# Side-chain replacements in an antibody Fv against an FHA domain-containing protein

The surface that the binder covers on its target, an FHA domain-containing protein from Planctomycetota, is a patch of strands and neighbouring loops where hydrophobic side chains lie among acidic and other polar ones. The binder is an antibody Fv, and residues are numbered sequentially along each chain shown, not by an antibody convention. All structures and outcomes here are computed predictions, and none has been measured.

Target sequence: MARLILKSAVFAEGDIELSEFDLPVTLGRSHRADITINDLLLSRIHAKIGLGANGGFEIIDNESTNLTIVNNQDIDRVRLKTGDCILLGDTEIFVEIDAPEIDTHEKTTRELPLLNPREPVDPQ

Starting design: VH: QVQLVQSGAEVKKPGSSVKVSCKAFGGSINSYSISWVRQAPGQGLEWMGRIIPIYDFTNYAQKFQGRVTLIADKSTNTAYMELSSLRSEDTAVYYCAGRELFSRGRRLDIWGQGTMVTVSS VL: DIQMTQSPSSLSASVGDRVTITCRASQGINSYLAWYQQKPEKAPKSLIYAASTLQSGVPSRFSGSGSGTDFTLTISSLQPEDFATYYCQQSRRIPWTFGGGTKVEIK

The starting design, which the model cannot place reliably on the target, is the first running best.

Trial 1. Light-chain Tyr32 to Trp enlarges an aromatic side chain in CDR-L1 that has no dependable contacts in the starting design. The modelled interface deteriorates, and the replacement is dropped. The placement of the Fv remains uncertain, so contacts cannot explain the result.

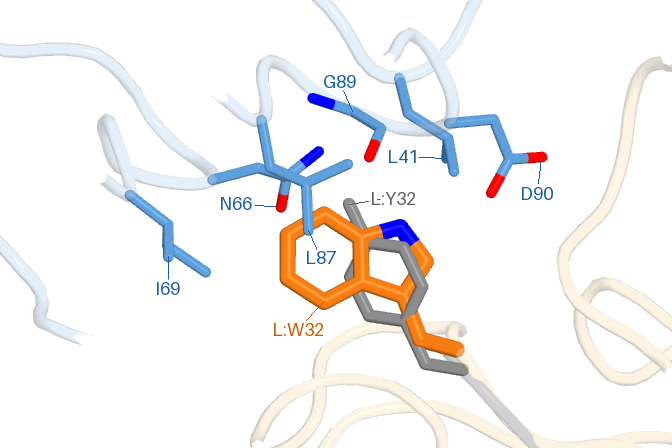
Light-chain Tyr32 to Trp, with the old side chain in gray, the new one in orange, and target residues including Leu41, Leu87, Gly89 and Asp90 in blue. Dashes in these pictures mark polar contacts in a single prediction; the discussion ignores those that don't recur across predictions.

Trial 2. Heavy-chain Tyr55 to Arg exchanges a CDR-H2 ring, whose partners are likewise undefined, for a flexible, positively charged side chain. Relative to the starting design the modelled interface deteriorates, so tyrosine stays. No trustworthy pose emerges to show why.

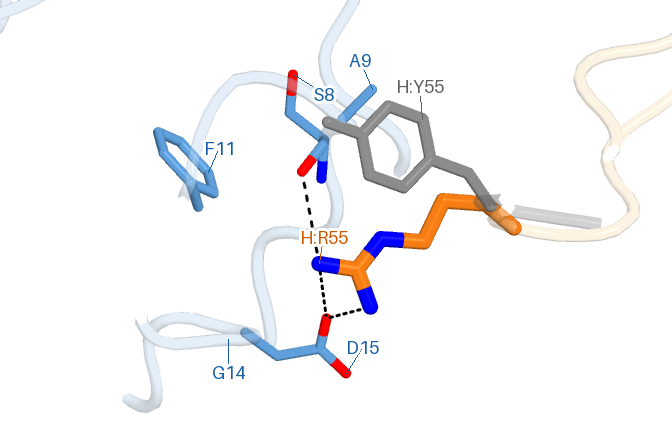
Heavy-chain Tyr55 to Arg near target Ser8, Ala9, Phe11 and Asp15, with the old binder superimposed on the new pose.

Trial 3. Heavy-chain Gly105 to Lys adds a long, charged side chain at a CDR-H3 position with no assignable contacts. The result is a deterioration of the modelled interface, and glycine is retained. The pose is still unresolved, although one possibility is that the loop needs glycine's small size or backbone freedom.

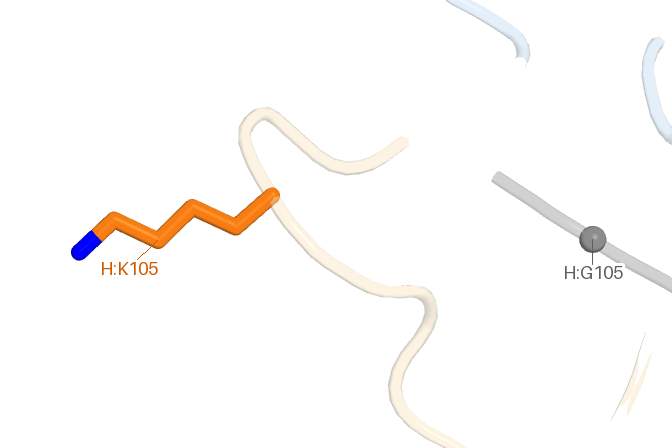
Heavy-chain Gly105 to Lys, with the old binder superimposed on the new pose and no target residue near enough to draw.

Trial 4. Heavy-chain Phe102 to Lys puts a flexible, charged side chain in place of a CDR-H3 ring with no established partner. The modelled interface improves greatly, and this design becomes the running best. The Fv now takes a defined pose, with the lysine resting against target Ala9. No salt bridge to the lysine appears, so the gain may owe more to removing a bulky, rigid ring than to adding a charge.

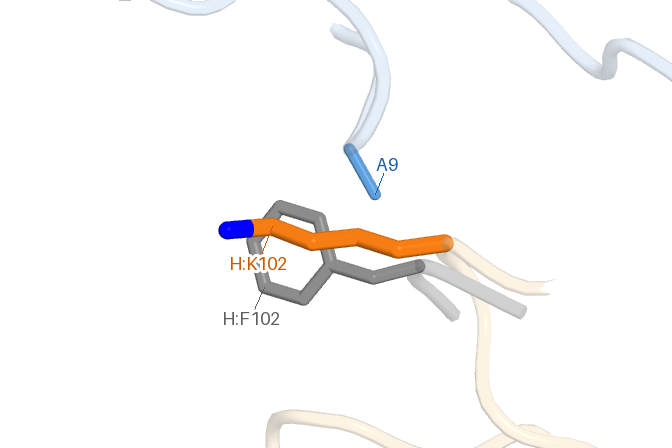
Heavy-chain Phe102 to Lys beside target Ala9.

Trial 5. Light-chain Tyr32 to Trp is tried on the new running best, where the tyrosine lies against target Gly89 and hydrogen-bonds to its backbone. The modelled interface is essentially unchanged, and the replacement is not kept. Tryptophan touches target Leu41, Asn66 and Gly89 and hydrogen-bonds to Asp90. Elsewhere, heavy-chain Arg99 gains a salt bridge with target Glu92, while light-chain Arg92 leaves target Ile69. These gains and losses appear to balance.

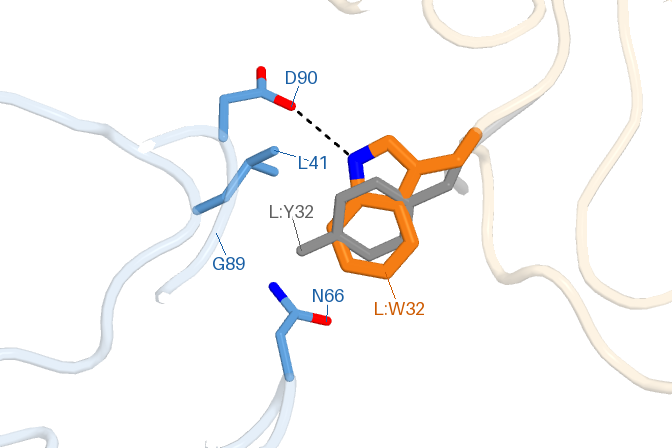
Light-chain Tyr32 to Trp among target Leu41, Asn66, Gly89 and Asp90.

Trial 6. Heavy-chain Arg50 to Phe alters a CDR-H2 residue that forms a salt bridge with target Glu92. The modelled interface deteriorates, leaving the running best as it was. Phenylalanine finds no lasting partner, and heavy-chain Tyr55 loses its packing against target Ser8. Heavy-chain Arg99 pairs with target Glu92 and light-chain Arg92 bonds to the backbone of target Asn66, but these apparently do not make up for the original charge pair.

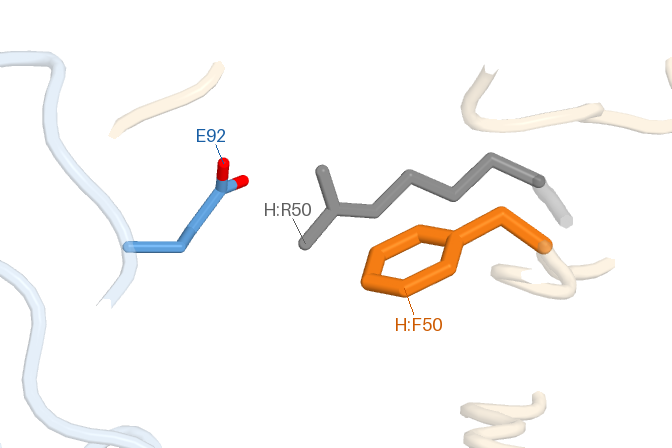
Heavy-chain Arg50 to Phe beside target Glu92.

Trial 7. Light-chain Arg93 to Asp reverses the charge of a CDR-L3 residue that hydrogen-bonds to the backbone of target Asn72 and forms a salt bridge with target Asp74. The modelled interface improves, and the replacement is carried forward. The pose shifts, with the aspartate lying against target Asn72 and light-chain Arg92 taking over the backbone bond. Heavy-chain Arg106 gains packing against target Glu92, as does light-chain Tyr32 against target Leu87. Heavy-chain Phe57 parts from target Cys85, and light-chain Asn30 loses its bond to target Asn66. Since position 93 itself gives up a salt bridge, the benefit probably comes from the resettling of the wider interface.

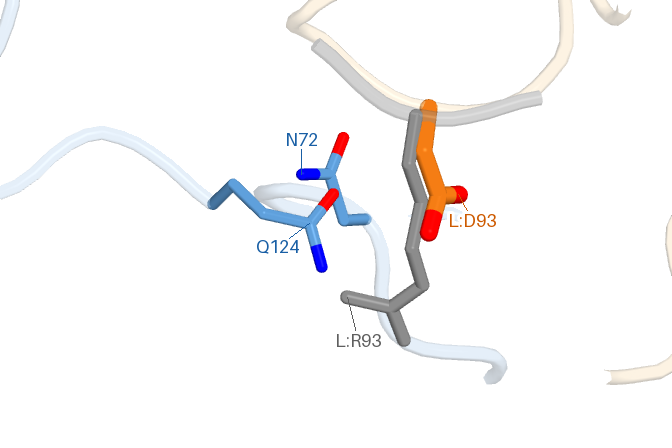
Light-chain Arg93 to Asp near target Asn72 and Gln124, with the old binder superimposed on the new pose.

Trial 8. Heavy-chain Arg104 to Gln shortens and neutralizes a CDR-H3 side chain that touches target Leu40. This improves the modelled interface and gives a new running best. In a shifted pose, glutamine sits against target Asp39 and Leu40 and hydrogen-bonds to Asp39, Asp90 and the backbone of Leu40. Arginine might seem the natural partner for these acids, but the shorter amide probably has a better reach and geometry for them.

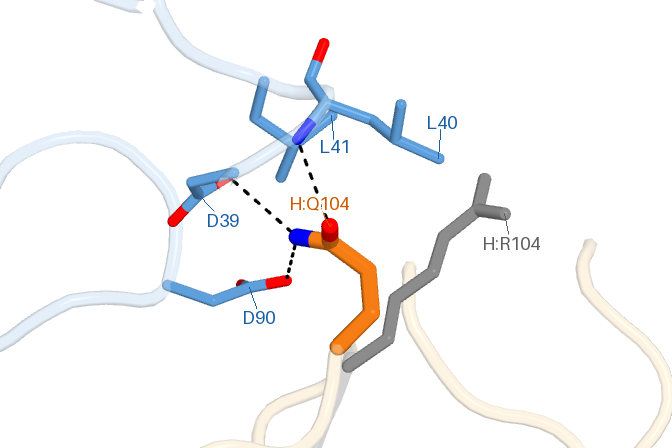
Heavy-chain Arg104 to Gln among target Asp39, Leu40, Leu41 and Asp90.

Trial 9. Heavy-chain Gly105 to Tyr places a large ring on a residue whose backbone hydrogen-bonds to target Asp90. The modelled interface deteriorates sharply, and glycine stays. That bond disappears, and tyrosine makes no stable contact in return. Heavy-chain Gln104 loses its bonds to target Asp39 and the Leu40 backbone, and heavy-chain Leu101 leaves target Ala9. New contacts from heavy-chain Phe57 to target Gly83 and heavy-chain Arg99 to target Glu92 do not compensate. A side chain here seems to distort the surrounding loop.

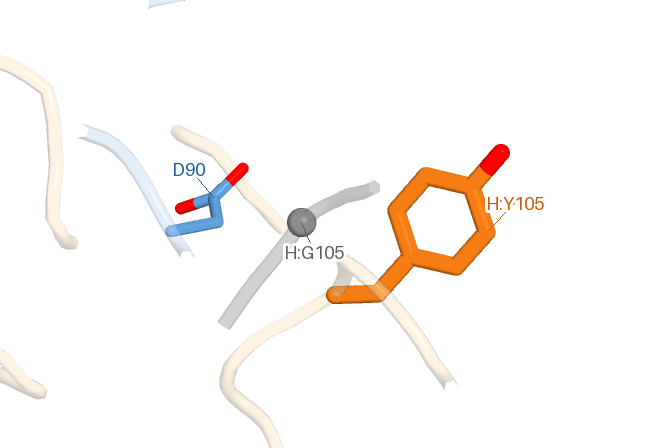
Heavy-chain Gly105 to Tyr beside target Asp90.

Trial 10. Heavy-chain Phe57 to Tyr adds a hydroxyl to a CDR-H2 ring that leans on target Phe94. The modelled interface holds about level, so the running best keeps phenylalanine. Tyrosine meets the same target residue, which suggests that the ring supplies the contact and the hydroxyl adds little.

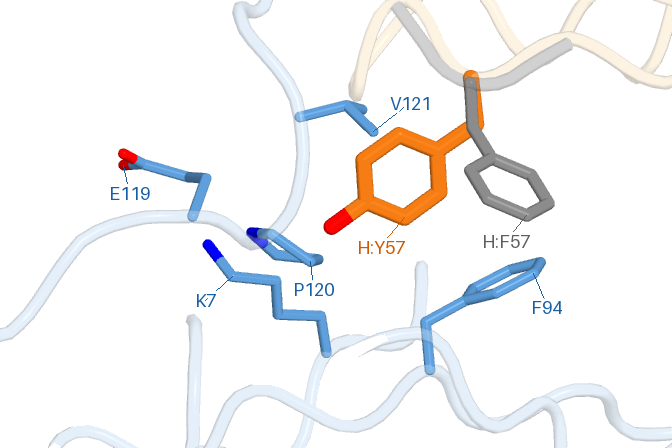
Heavy-chain Phe57 to Tyr with target Lys7, Phe94, Glu119, Pro120 and Val121.

Trial 11. Heavy-chain Gly105 to Asp introduces a short acidic side chain where the binder's backbone bonds to target Asp90. A large deterioration of the modelled interface follows, and the replacement is discarded. Aspartate has no persistent partner, and heavy-chain Arg99, Leu101 and Gln104 lose contacts with the target's Asp90 backbone, Ala9 and Asp39, respectively. The gains seen in trial 9 recur, along with a bond from heavy-chain Gln104 to the backbone of target Asn38. Repulsion from target Asp90 may contribute, but basic, aromatic and acidic replacements have all fared worse here, pointing to a need for glycine itself.

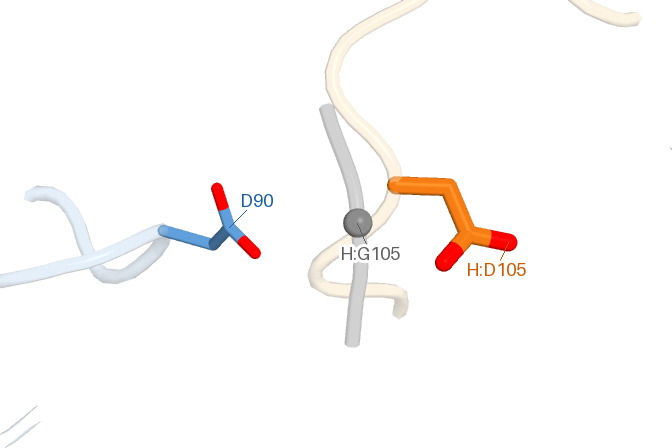
Heavy-chain Gly105 to Asp beside target Asp90.

Trial 12. Heavy-chain Lys102 to Ile puts a branched hydrocarbon in place of the lysine that rests on target Ala9. There is no appreciable change in the modelled interface, and lysine remains. Isoleucine touches target Ala9 and Val10, while heavy-chain Gln104 loses its bond to target Asp90. Positive charge thus looks dispensable at position 102, where an aliphatic surface seems sufficient.

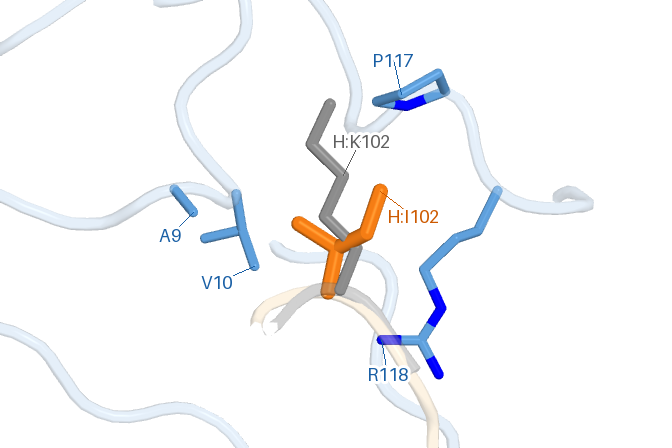
Heavy-chain Lys102 to Ile with target Ala9, Val10, Pro117 and Arg118.

Trial 13. Light-chain Tyr32 to Phe removes the hydroxyl from a residue that contacts target Leu87 and Gly89 and hydrogen-bonds to the Gly89 backbone. The modelled interface stays much the same, and tyrosine is retained. Phenylalanine keeps only the packing against target Gly89, implying that neither the hydrogen bond nor the Leu87 contact is essential.

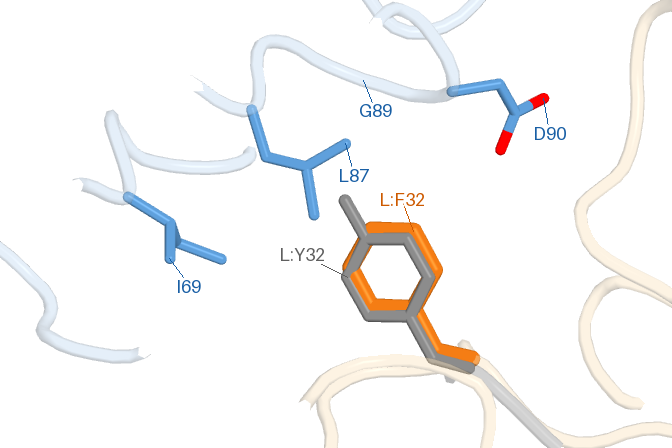
Light-chain Tyr32 to Phe among target Ile69, Leu87, Gly89 and Asp90.

Trial 14. Heavy-chain Arg106 to His shortens a CDR-H3 side chain that lies across target Leu87, Asp90 and Glu92 and forms a salt bridge with Glu92. The modelled interface deteriorates severely, so arginine is kept. Histidine touches the same residues and bonds to the backbone of target Asp90, but the salt bridge is gone. Heavy-chain Gln104 also loses its hydrogen bonds to target Asp39, Leu40 and Asp90. Arginine's length and charge probably both secure target Glu92 and hold the loop in position.

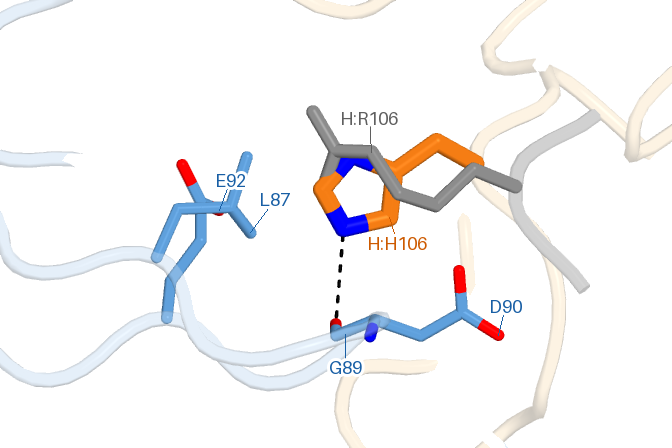
Heavy-chain Arg106 to His among target Leu87, Gly89, Asp90 and Glu92.

Trial 15. Light-chain Tyr32 to His brings a smaller, more polar ring to the position that touches target Leu87 and Gly89 and bonds to the Gly89 backbone. The modelled interface deteriorates by a wide margin, and the running best stands. Histidine preserves the hydrogen bond but not the packing. Heavy-chain Arg99 also loses its bond to the backbone of target Asp90, and heavy-chain Gln104 its packing against target Leu40. Since phenylalanine and, once the pose is defined, tryptophan are tolerated, a hydrophobic ring against target Gly89 appears to matter more than the hydrogen bond.

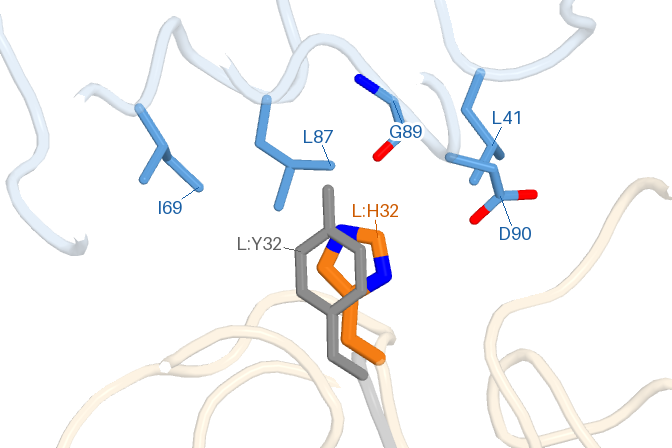
Light-chain Tyr32 to His among target Leu41, Ile69, Leu87, Gly89 and Asp90.

The best design overall is that of trial 8, which combines heavy-chain Phe102 to Lys, light-chain Arg93 to Asp and heavy-chain Arg104 to Gln. Its modelled interface is greatly improved over the start and is predicted with confidence.

Final design: VH: QVQLVQSGAEVKKPGSSVKVSCKAFGGSINSYSISWVRQAPGQGLEWMGRIIPIYDFTNYAQKFQGRVTLIADKSTNTAYMELSSLRSEDTAVYYCAGRELKSQGRRLDIWGQGTMVTVSS VL: DIQMTQSPSSLSASVGDRVTITCRASQGINSYLAWYQQKPEKAPKSLIYAASTLQSGVPSRFSGSGSGTDFTLTISSLQPEDFATYYCQQSRDIPWTFGGGTKVEIK

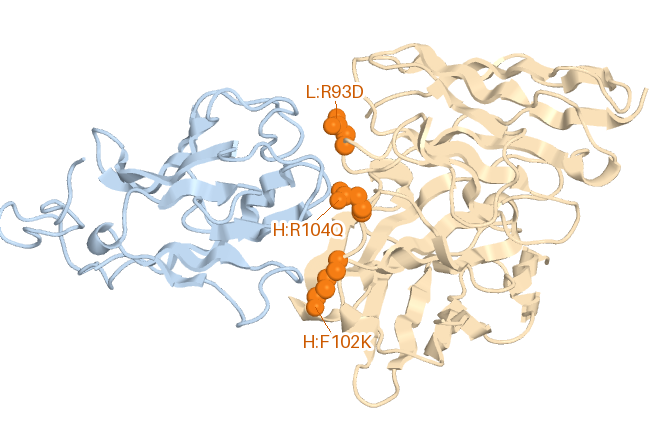
The whole final complex, with the target in pale blue, the binder in pale orange and the side chains that differ from the start as orange spheres.

The predictions favor a binder whose CDR-H3 fits the target's acidic Asp39, Asp90 and Glu92. They prefer glutamine at heavy-chain 104 for hydrogen bonding, glycine at 105 for a close backbone approach, and arginine at 106, which joins heavy-chain Arg50 in pairing with target Glu92. At heavy-chain 102, either lysine or isoleucine provides a suitable non-aromatic surface against target Ala9.

Around this core, the predictions favor a hydrophobic aromatic ring at light-chain 32 against target Gly89, and phenylalanine or tyrosine at heavy-chain 57 against target Phe94. Heavy-chain Tyr55 also covers target Phe94 and bonds to the backbone of target Ser8 and Ala9. Aspartate is preferred to arginine at light-chain 93, with light-chain Arg92 engaging target Asn72 and Asp74.

The changes to avoid, by these predictions, are adding a side chain at heavy-chain 105, removing arginine from heavy-chain 50 or 106, and placing phenylalanine at heavy-chain 102 or histidine at light-chain 32. Although the site is acidic, positive charge is favored only at particular positions: arginine fares worse than the retained residue at heavy-chain 55 (tried only in the starting design), heavy-chain 104 and light-chain 93.